Target, the bacterial ribosome-associated translation inhibitor RaiA: MELRISARHFELEPEVKEYAEEKIMQLKKFFPDRKNKEEKFIDASLVLTLEKHRHRAELYLSIPGKKMFTKSETKDIYASIDEVSHKMERMIRDYLDKLNHHKKSVSKEMKRKEFVGEEEI

Starting binder, a nanobody (VHH): QVQLVESGGGLVQAGGSLRLSCTASGYTSGINVMAWYRQAPGKERELVAAIYTNGGTNYADSVKGRFTISRDNTKNTVSLQMDSLKPEDTAVYYCNAWVFYGDSGDGDDFWGQGTQVTVSS

The site lies mainly on the target's β-strands, including Arg4 to Arg8, Ser45, Val47, Arg56 to Ser62 and Lys66 to Lys71. The nanobody meets it with its three binding loops (CDR1, CDR2 and CDR3) and some framework. Numbering is sequential along each chain, rather than by an antibody scheme.

All structures and binding outcomes here are computer predictions, not measurements. Each mutant carries one replacement in the nanobody and is compared with the current lead, initially the starting binder.

## Mutant 1

How would you describe the impact of glycine 55 to asparagine on binding?

Prediction: Negligible, most likely. Gly55 in CDR2 only grazes target Arg8. Asparagine adds a hydrogen bond to it involving the backbone, apparently worth too little to change the current lead.

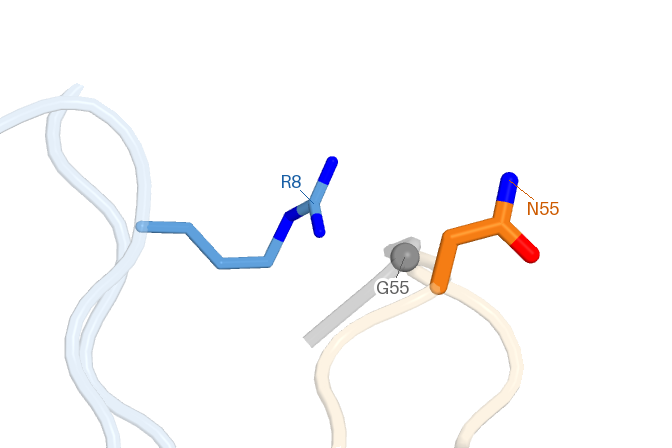
Glycine 55 to asparagine beside Arg8, with the old residue in gray, the new in orange and the target in blue. These views use one predicted model apiece and draw its polar contacts as dashes; the discussion ignores those that don't recur across predictions.

## Mutant 2

Asparagine 58 to lysine: keep or toss, binding-wise?

Prediction: Toss; modelled binding worsens. Asn58 in CDR2 rests against target Arg4, whereas the mutant has no reliable pose. A positive lysine next to a positive arginine may be repelled.

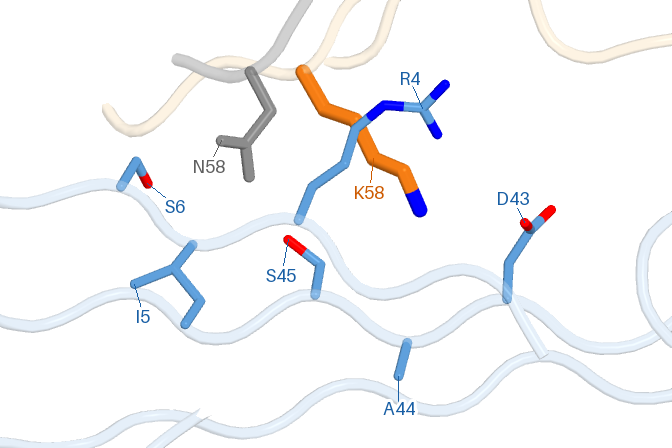
Asparagine 58 to lysine, with target residues including Arg4, Ser6 and Ser45.

## Mutant 3

True or false: relative to the current lead, glycine 55 to glutamine would favor binding.

Prediction: False; binding should be unaffected. Like asparagine, glutamine turns a glancing contact with target Arg8 into a hydrogen bond involving the backbone. This position seems to tolerate either amide, and Gly55 stays.

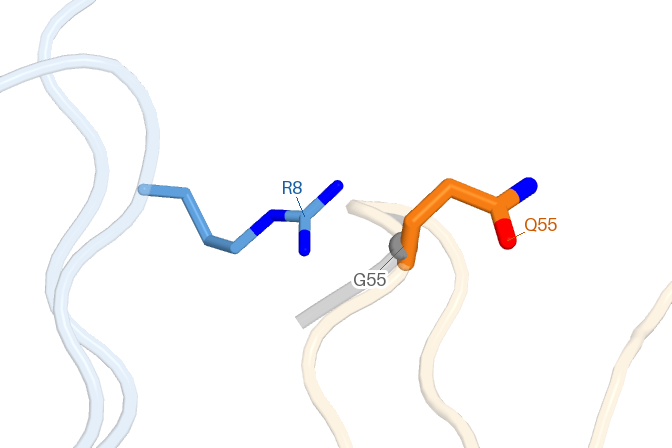
Glycine 55 to glutamine, beside target Arg8.

## Mutant 4

Is aspartate 103 to glutamate affinity-enhancing, affinity-reducing or neutral?

Prediction: Neutral. Asp103 in CDR3 lies against target Lys71, forming a salt bridge and a backbone-to-backbone hydrogen bond. The longer glutamate keeps only the packing, which suggests that neither bond is essential. It is not adopted.

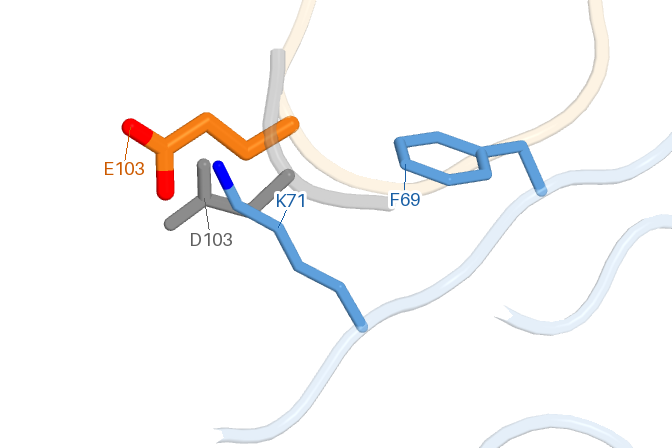
Aspartate 103 to glutamate, with target Phe69 and Lys71.

## Mutant 5

Is the glycine 105 to glutamate mutant worse at binding than the current lead?

Prediction: Yes, it is expected to be worse. Gly105 in CDR3 pairs its backbone with that of target Phe69, and with glutamate the binder cannot be placed confidently. Such a close approach may need glycine's small size or flexibility.

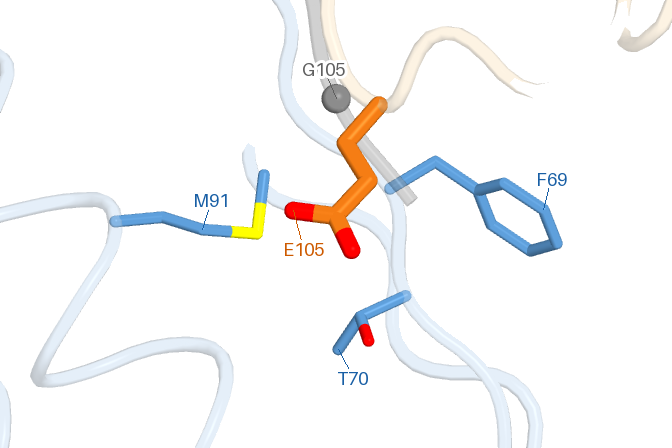
Glycine 105 to glutamate, with target Phe69, Thr70 and Met91.

## Mutant 6

What impact does serine 104 to glycine have on binding?

Prediction: Negligible, most likely. Ser104 in CDR3 touches and hydrogen-bonds to target Thr70, while glycine just brushes target Phe69. The binder also loses Glu44's contact with target Phe41 and Asp103's backbone bond to target Lys71. These contacts appear dispensable, though the current lead retains serine.

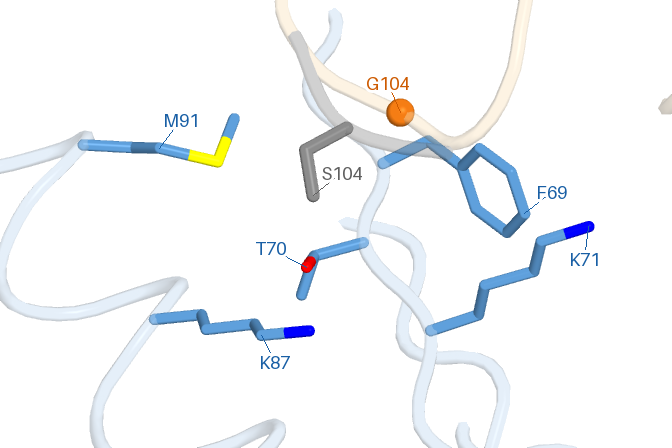
Serine 104 to glycine, with target residues including Phe69, Thr70 and Lys71.

## Mutant 7

Tyrosine 52 to arginine: keep or toss?

Prediction: Toss; computed binding worsens. Tyr52 in CDR2 covers target Ser45, Val47 and Tyr60 and hydrogen-bonds to that serine. Arginine yields no dependable pose, probably because a flexible, charged chain is a poor substitute for a ring on this uncharged patch.

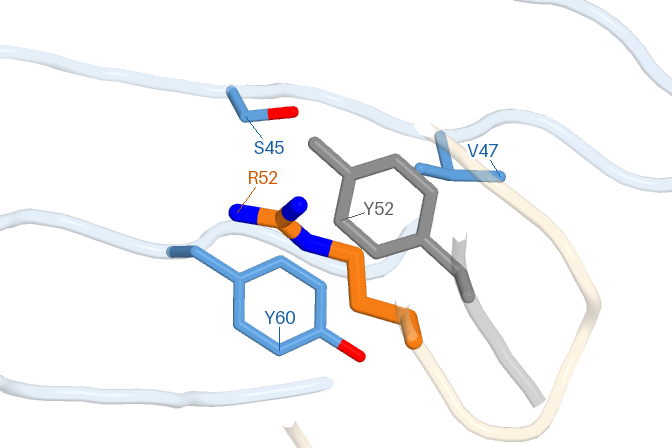
Tyrosine 52 to arginine, with target Ser45, Val47 and Tyr60.

## Mutant 8

True or false: glycine 107 to aspartate would favor binding.

Prediction: False; it is expected to disfavor binding. Gly107 in CDR3 makes a backbone-to-backbone hydrogen bond with target Lys67. Although aspartate could attract a lysine, the mutant's pose is uncertain. An added side chain may disturb the backbone pairing.

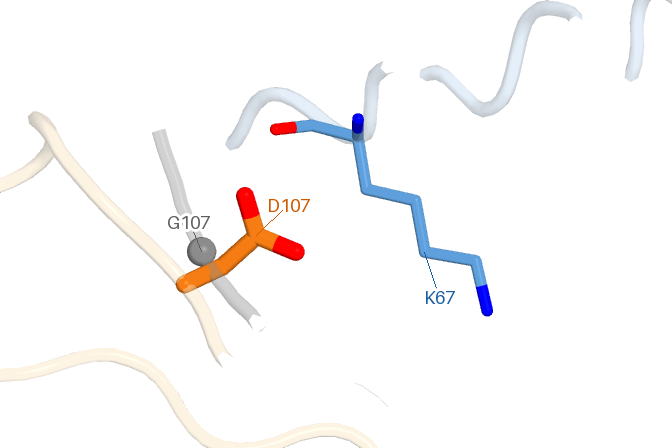
Glycine 107 to aspartate, beside target Lys67.

## Mutant 9

Classify valine 33 to aspartate as affinity-enhancing, affinity-reducing or neutral.

Prediction: Affinity-reducing. Val33 in CDR1 sits against the ring of target Tyr60, and no convincing pose emerges with aspartate. The likely cost is pulling a charge out of water and into a hydrophobic contact.

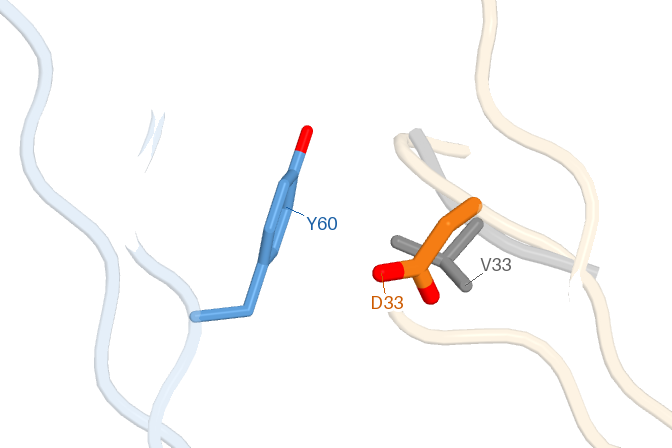
Valine 33 to aspartate near target Tyr60, with the mutant overlaid on the earlier design's pose.

## Mutant 10

Does tyrosine 59 to phenylalanine bind worse than the current lead?

Prediction: No, it comes out equivalent. Tyr59 in CDR2 scarcely reaches target Arg4, and phenylalanine makes no consistent target contact. Binder Glu44 again leaves target Phe41. The hydroxyl seems too peripheral to matter, and the current lead is unchanged.

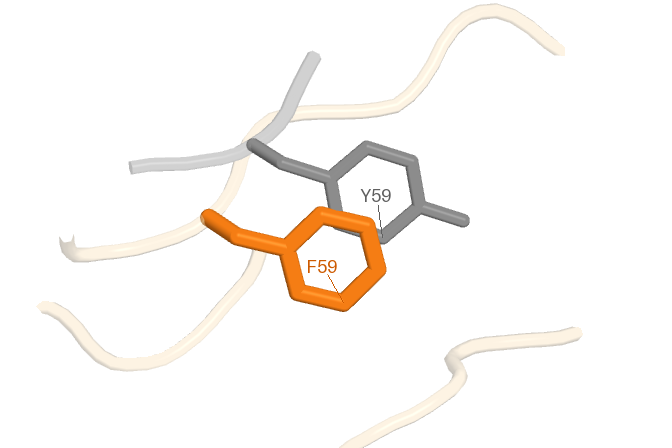
Tyrosine 59 to phenylalanine, with no target residue near enough to show.

## Mutant 11

How would you describe the impact of tyrosine 52 to phenylalanine on binding?

Prediction: Positive, most likely. The ring still covers target Ser45, Val47 and Tyr60, but its hydrogen bond to the serine goes, as does binder Asp103's backbone bond to target Lys71. The patch seems to prefer a nonpolar ring, perhaps because the hydroxyl's bond does not repay the cost of leaving water. This mutant becomes the current lead.

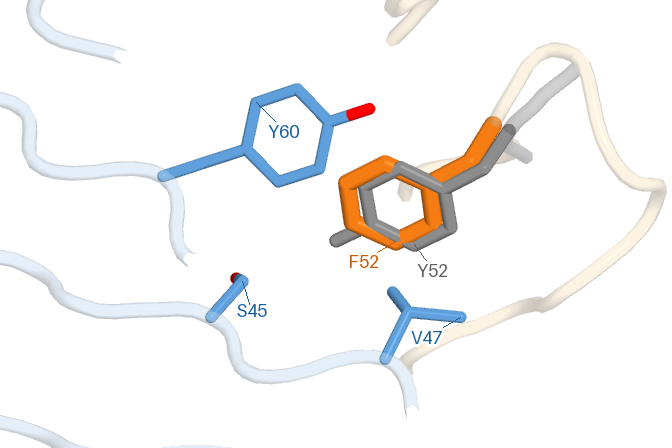
Tyrosine 52 to phenylalanine, with target Ser45, Val47 and Tyr60.

## Mutant 12

Aspartate 103 to tyrosine: keep or toss, binding-wise?

Prediction: Toss; modelled binding worsens. Tyrosine keeps the packing on target Lys71 but drops the salt bridge. Binder Phe100 also loses target Tyr60, and binder Ser104 its hydrogen bond to target Thr70. Glutamate gives up the same bridge without penalty, so the ring's bulk or the missing negative charge is a likelier cause.

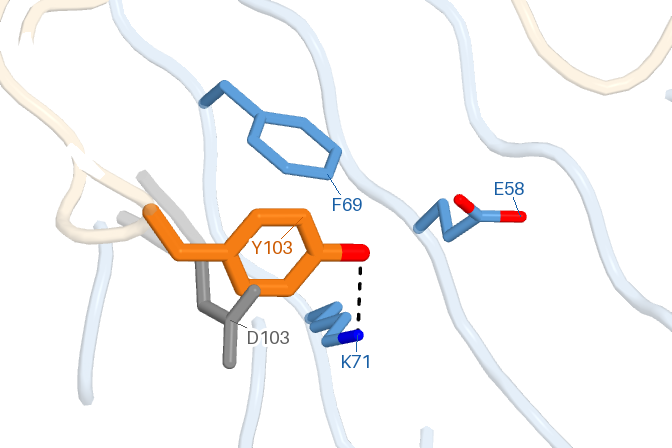
Aspartate 103 to tyrosine, with target Glu58, Phe69 and Lys71.

## Mutant 13

True or false: asparagine 54 to phenylalanine would favor binding.

Prediction: True, in the model. Asn54 in CDR2 hydrogen-bonds to target Thr49 and Glu58. Phenylalanine trades those bonds for packing against target Arg56, Glu58 and Lys71, and keeps a backbone-mediated bond to target Arg8. The carbon stems of these charged residues plausibly make a good bed for a ring.

Elsewhere, binder Thr57 gains a hydrogen bond involving the backbone with target Ser6, while binder Phe100, Asp103 and Ser104 each shed a contact. Phe54 joins Phe52 in the current lead.

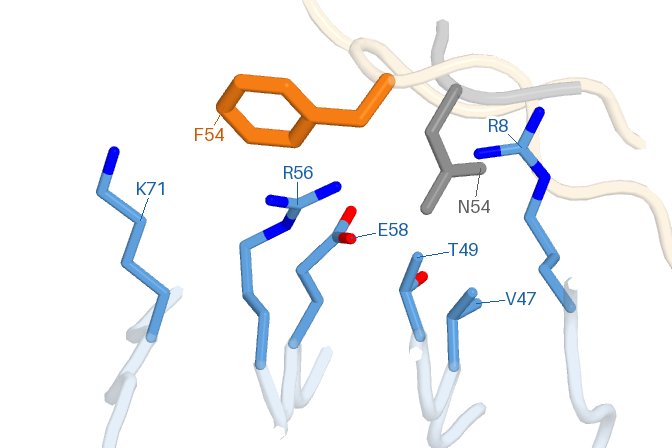
Asparagine 54 to phenylalanine, with target residues including Arg8, Arg56, Glu58 and Lys71.

## Mutant 14

Is asparagine 32 to isoleucine affinity-enhancing, affinity-reducing or neutral?

Prediction: Strongly affinity-reducing. Asn32 in CDR1 skims target Tyr60 and Phe69. Isoleucine packs against that phenylalanine, and binder Tyr37 gains a hydrogen bond to target Lys67. However, binder Leu47, Phe52 and Phe54 lose target Arg4, Val47 and Arg56, respectively. The new contact may come at the expense of the wider fit.

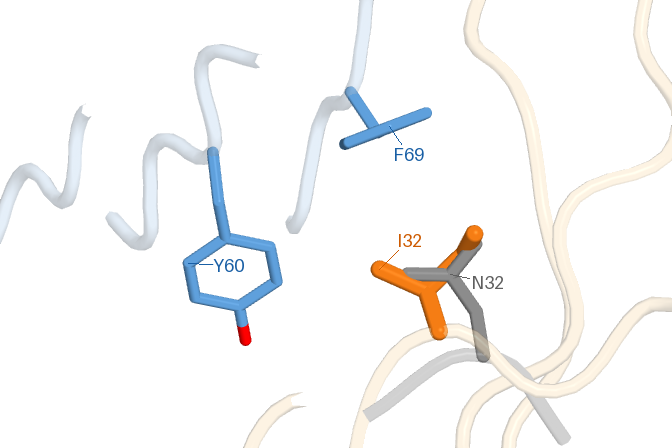
Asparagine 32 to isoleucine, with target Tyr60 and Phe69.

## Mutant 15

Is the phenylalanine 52 to glutamate mutant worse at binding than the current lead?

Prediction: Yes, it is computed to be far worse. The ring lying across target Ser45, Val47 and Tyr60 is gone, and no trustworthy pose remains. Together with arginine, this suggests that the patch disfavors charge of either sign.

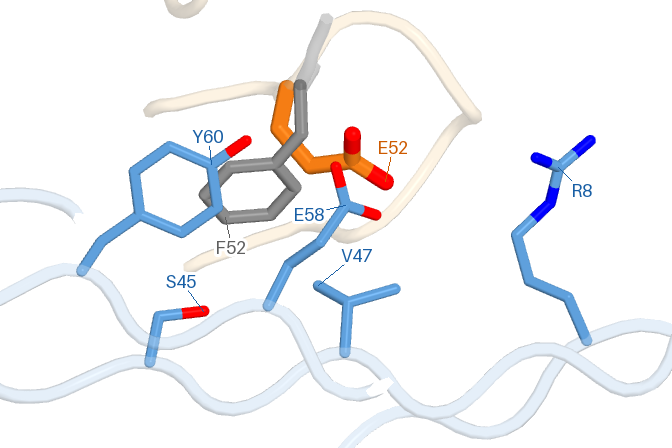
Phenylalanine 52 to glutamate, with target residues including Ser45, Val47 and Tyr60.

## Mutant 16

What impact does glycine 107 to glutamine have on binding?

Prediction: Strongly negative, most likely. Where glycine pairs with the backbone of target Lys67, glutamine leaves the pose unresolved, as aspartate does. Glutamine is neutral, so the shared problem is probably space or backbone shape rather than charge.

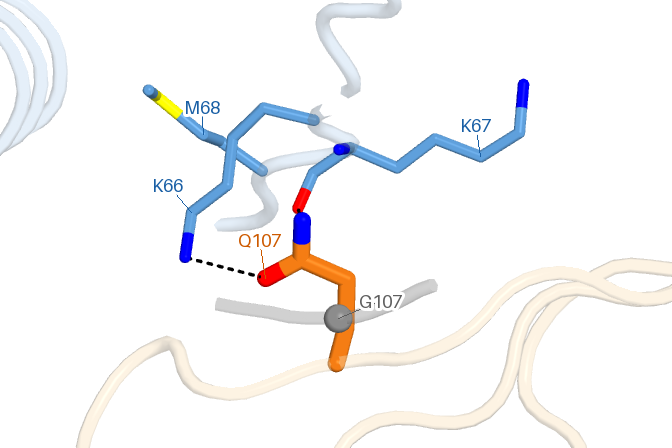
Glycine 107 to glutamine, with target Lys66, Lys67 and Met68.

## Mutant 17

Phenylalanine 100 to glutamine: keep or toss?

Prediction: Toss; modelled binding worsens. Phe100 in CDR3 spans target Lys67, Met68 and Phe69. Glutamine touches only the last, hydrogen-bonding to its backbone, and the binder shifts. Binder Asn32 and Val33 now meet target Phe69, and binder Tyr37 bonds to target Lys67, but contacts with target Arg4, Ser6 and Tyr60 are lost. The broad ring seems to help hold the nanobody in position.

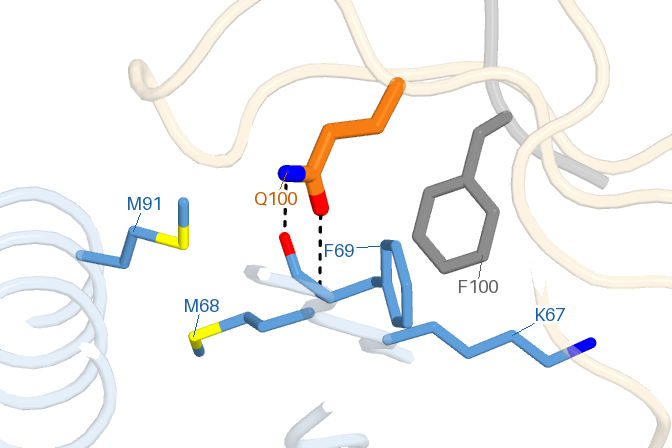
Phenylalanine 100 to glutamine, with target Lys67, Met68, Phe69 and Met91.

## Mutant 18

True or false: aspartate 106 to isoleucine would favor binding.

Prediction: True, in the model. In the current lead, Asp106 in CDR3 leans on target Lys66 without the salt bridge it makes in the starting binder. Isoleucine packs on both that lysine and target Met68. Binder Asp108 gains a salt bridge to target Lys66, while binder Thr57 loses its bond to target Ser6. The gain plausibly comes from covering the hydrophobic methionine while another residue pairs with the charge. This replacement is kept.

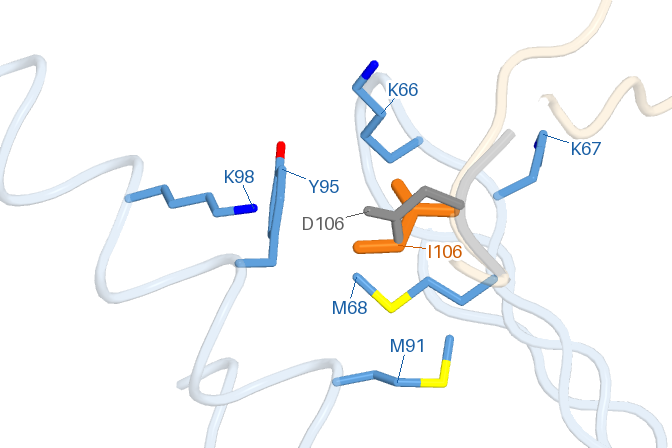
Aspartate 106 to isoleucine, with target residues including Lys66, Met68 and Tyr95.

## The resulting design

The best design overall is mutant 18: QVQLVESGGGLVQAGGSLRLSCTASGYTSGINVMAWYRQAPGKERELVAAIFTFGGTNYADSVKGRFTISRDNTKNTVSLQMDSLKPEDTAVYYCNAWVFYGDSGIGDDFWGQGTQVTVSS

It combines tyrosine 52 to phenylalanine, asparagine 54 to phenylalanine and aspartate 106 to isoleucine. It is predicted to bind far better than the starting binder, with a confidently modelled interface.

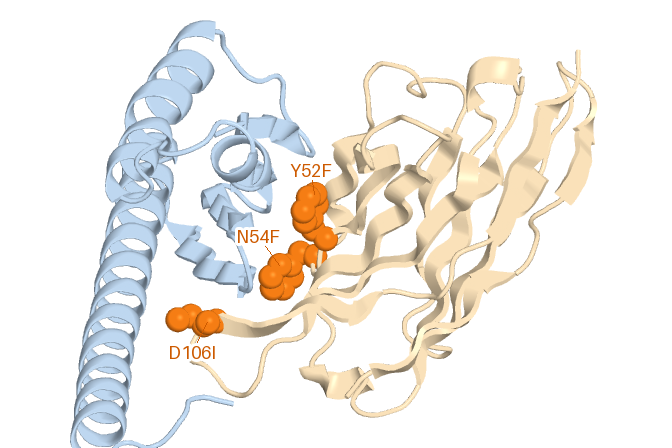
The whole final complex, with the target in pale blue, the binder in pale orange and the replaced side chains as orange spheres.

## What RaiA wants from a binder

The predictions favor hydrophobic side chains across these strands. Binder Phe52 covers target Ser45, Val47 and Tyr60, and binder Val33 and Trp98 also meet that tyrosine, although Trp98 is untested. Binder Phe54 lies on target Arg56, Glu58 and Lys71, while binder Phe100 and Ile106 share the stretch from target Lys66 to Phe69.

They also favor glycine at binder positions 105 and 107, where CDR3 pairs with the target's backbone. Nearby, binder Asp108 and Asp109, both untested, form salt bridges with target Lys66 and Lys67. Binder positions 55, 59 and 104 tolerate the replacements tried, without predicted gain.

The predictions argue against aspartate at binder position 33, either charge at 52, lysine at 58, glutamine at 100 and tyrosine at 103. Added hydrophobicity does not help everywhere: at 32, they strongly favor the original asparagine over isoleucine, whose new contact comes with losses elsewhere in the interface.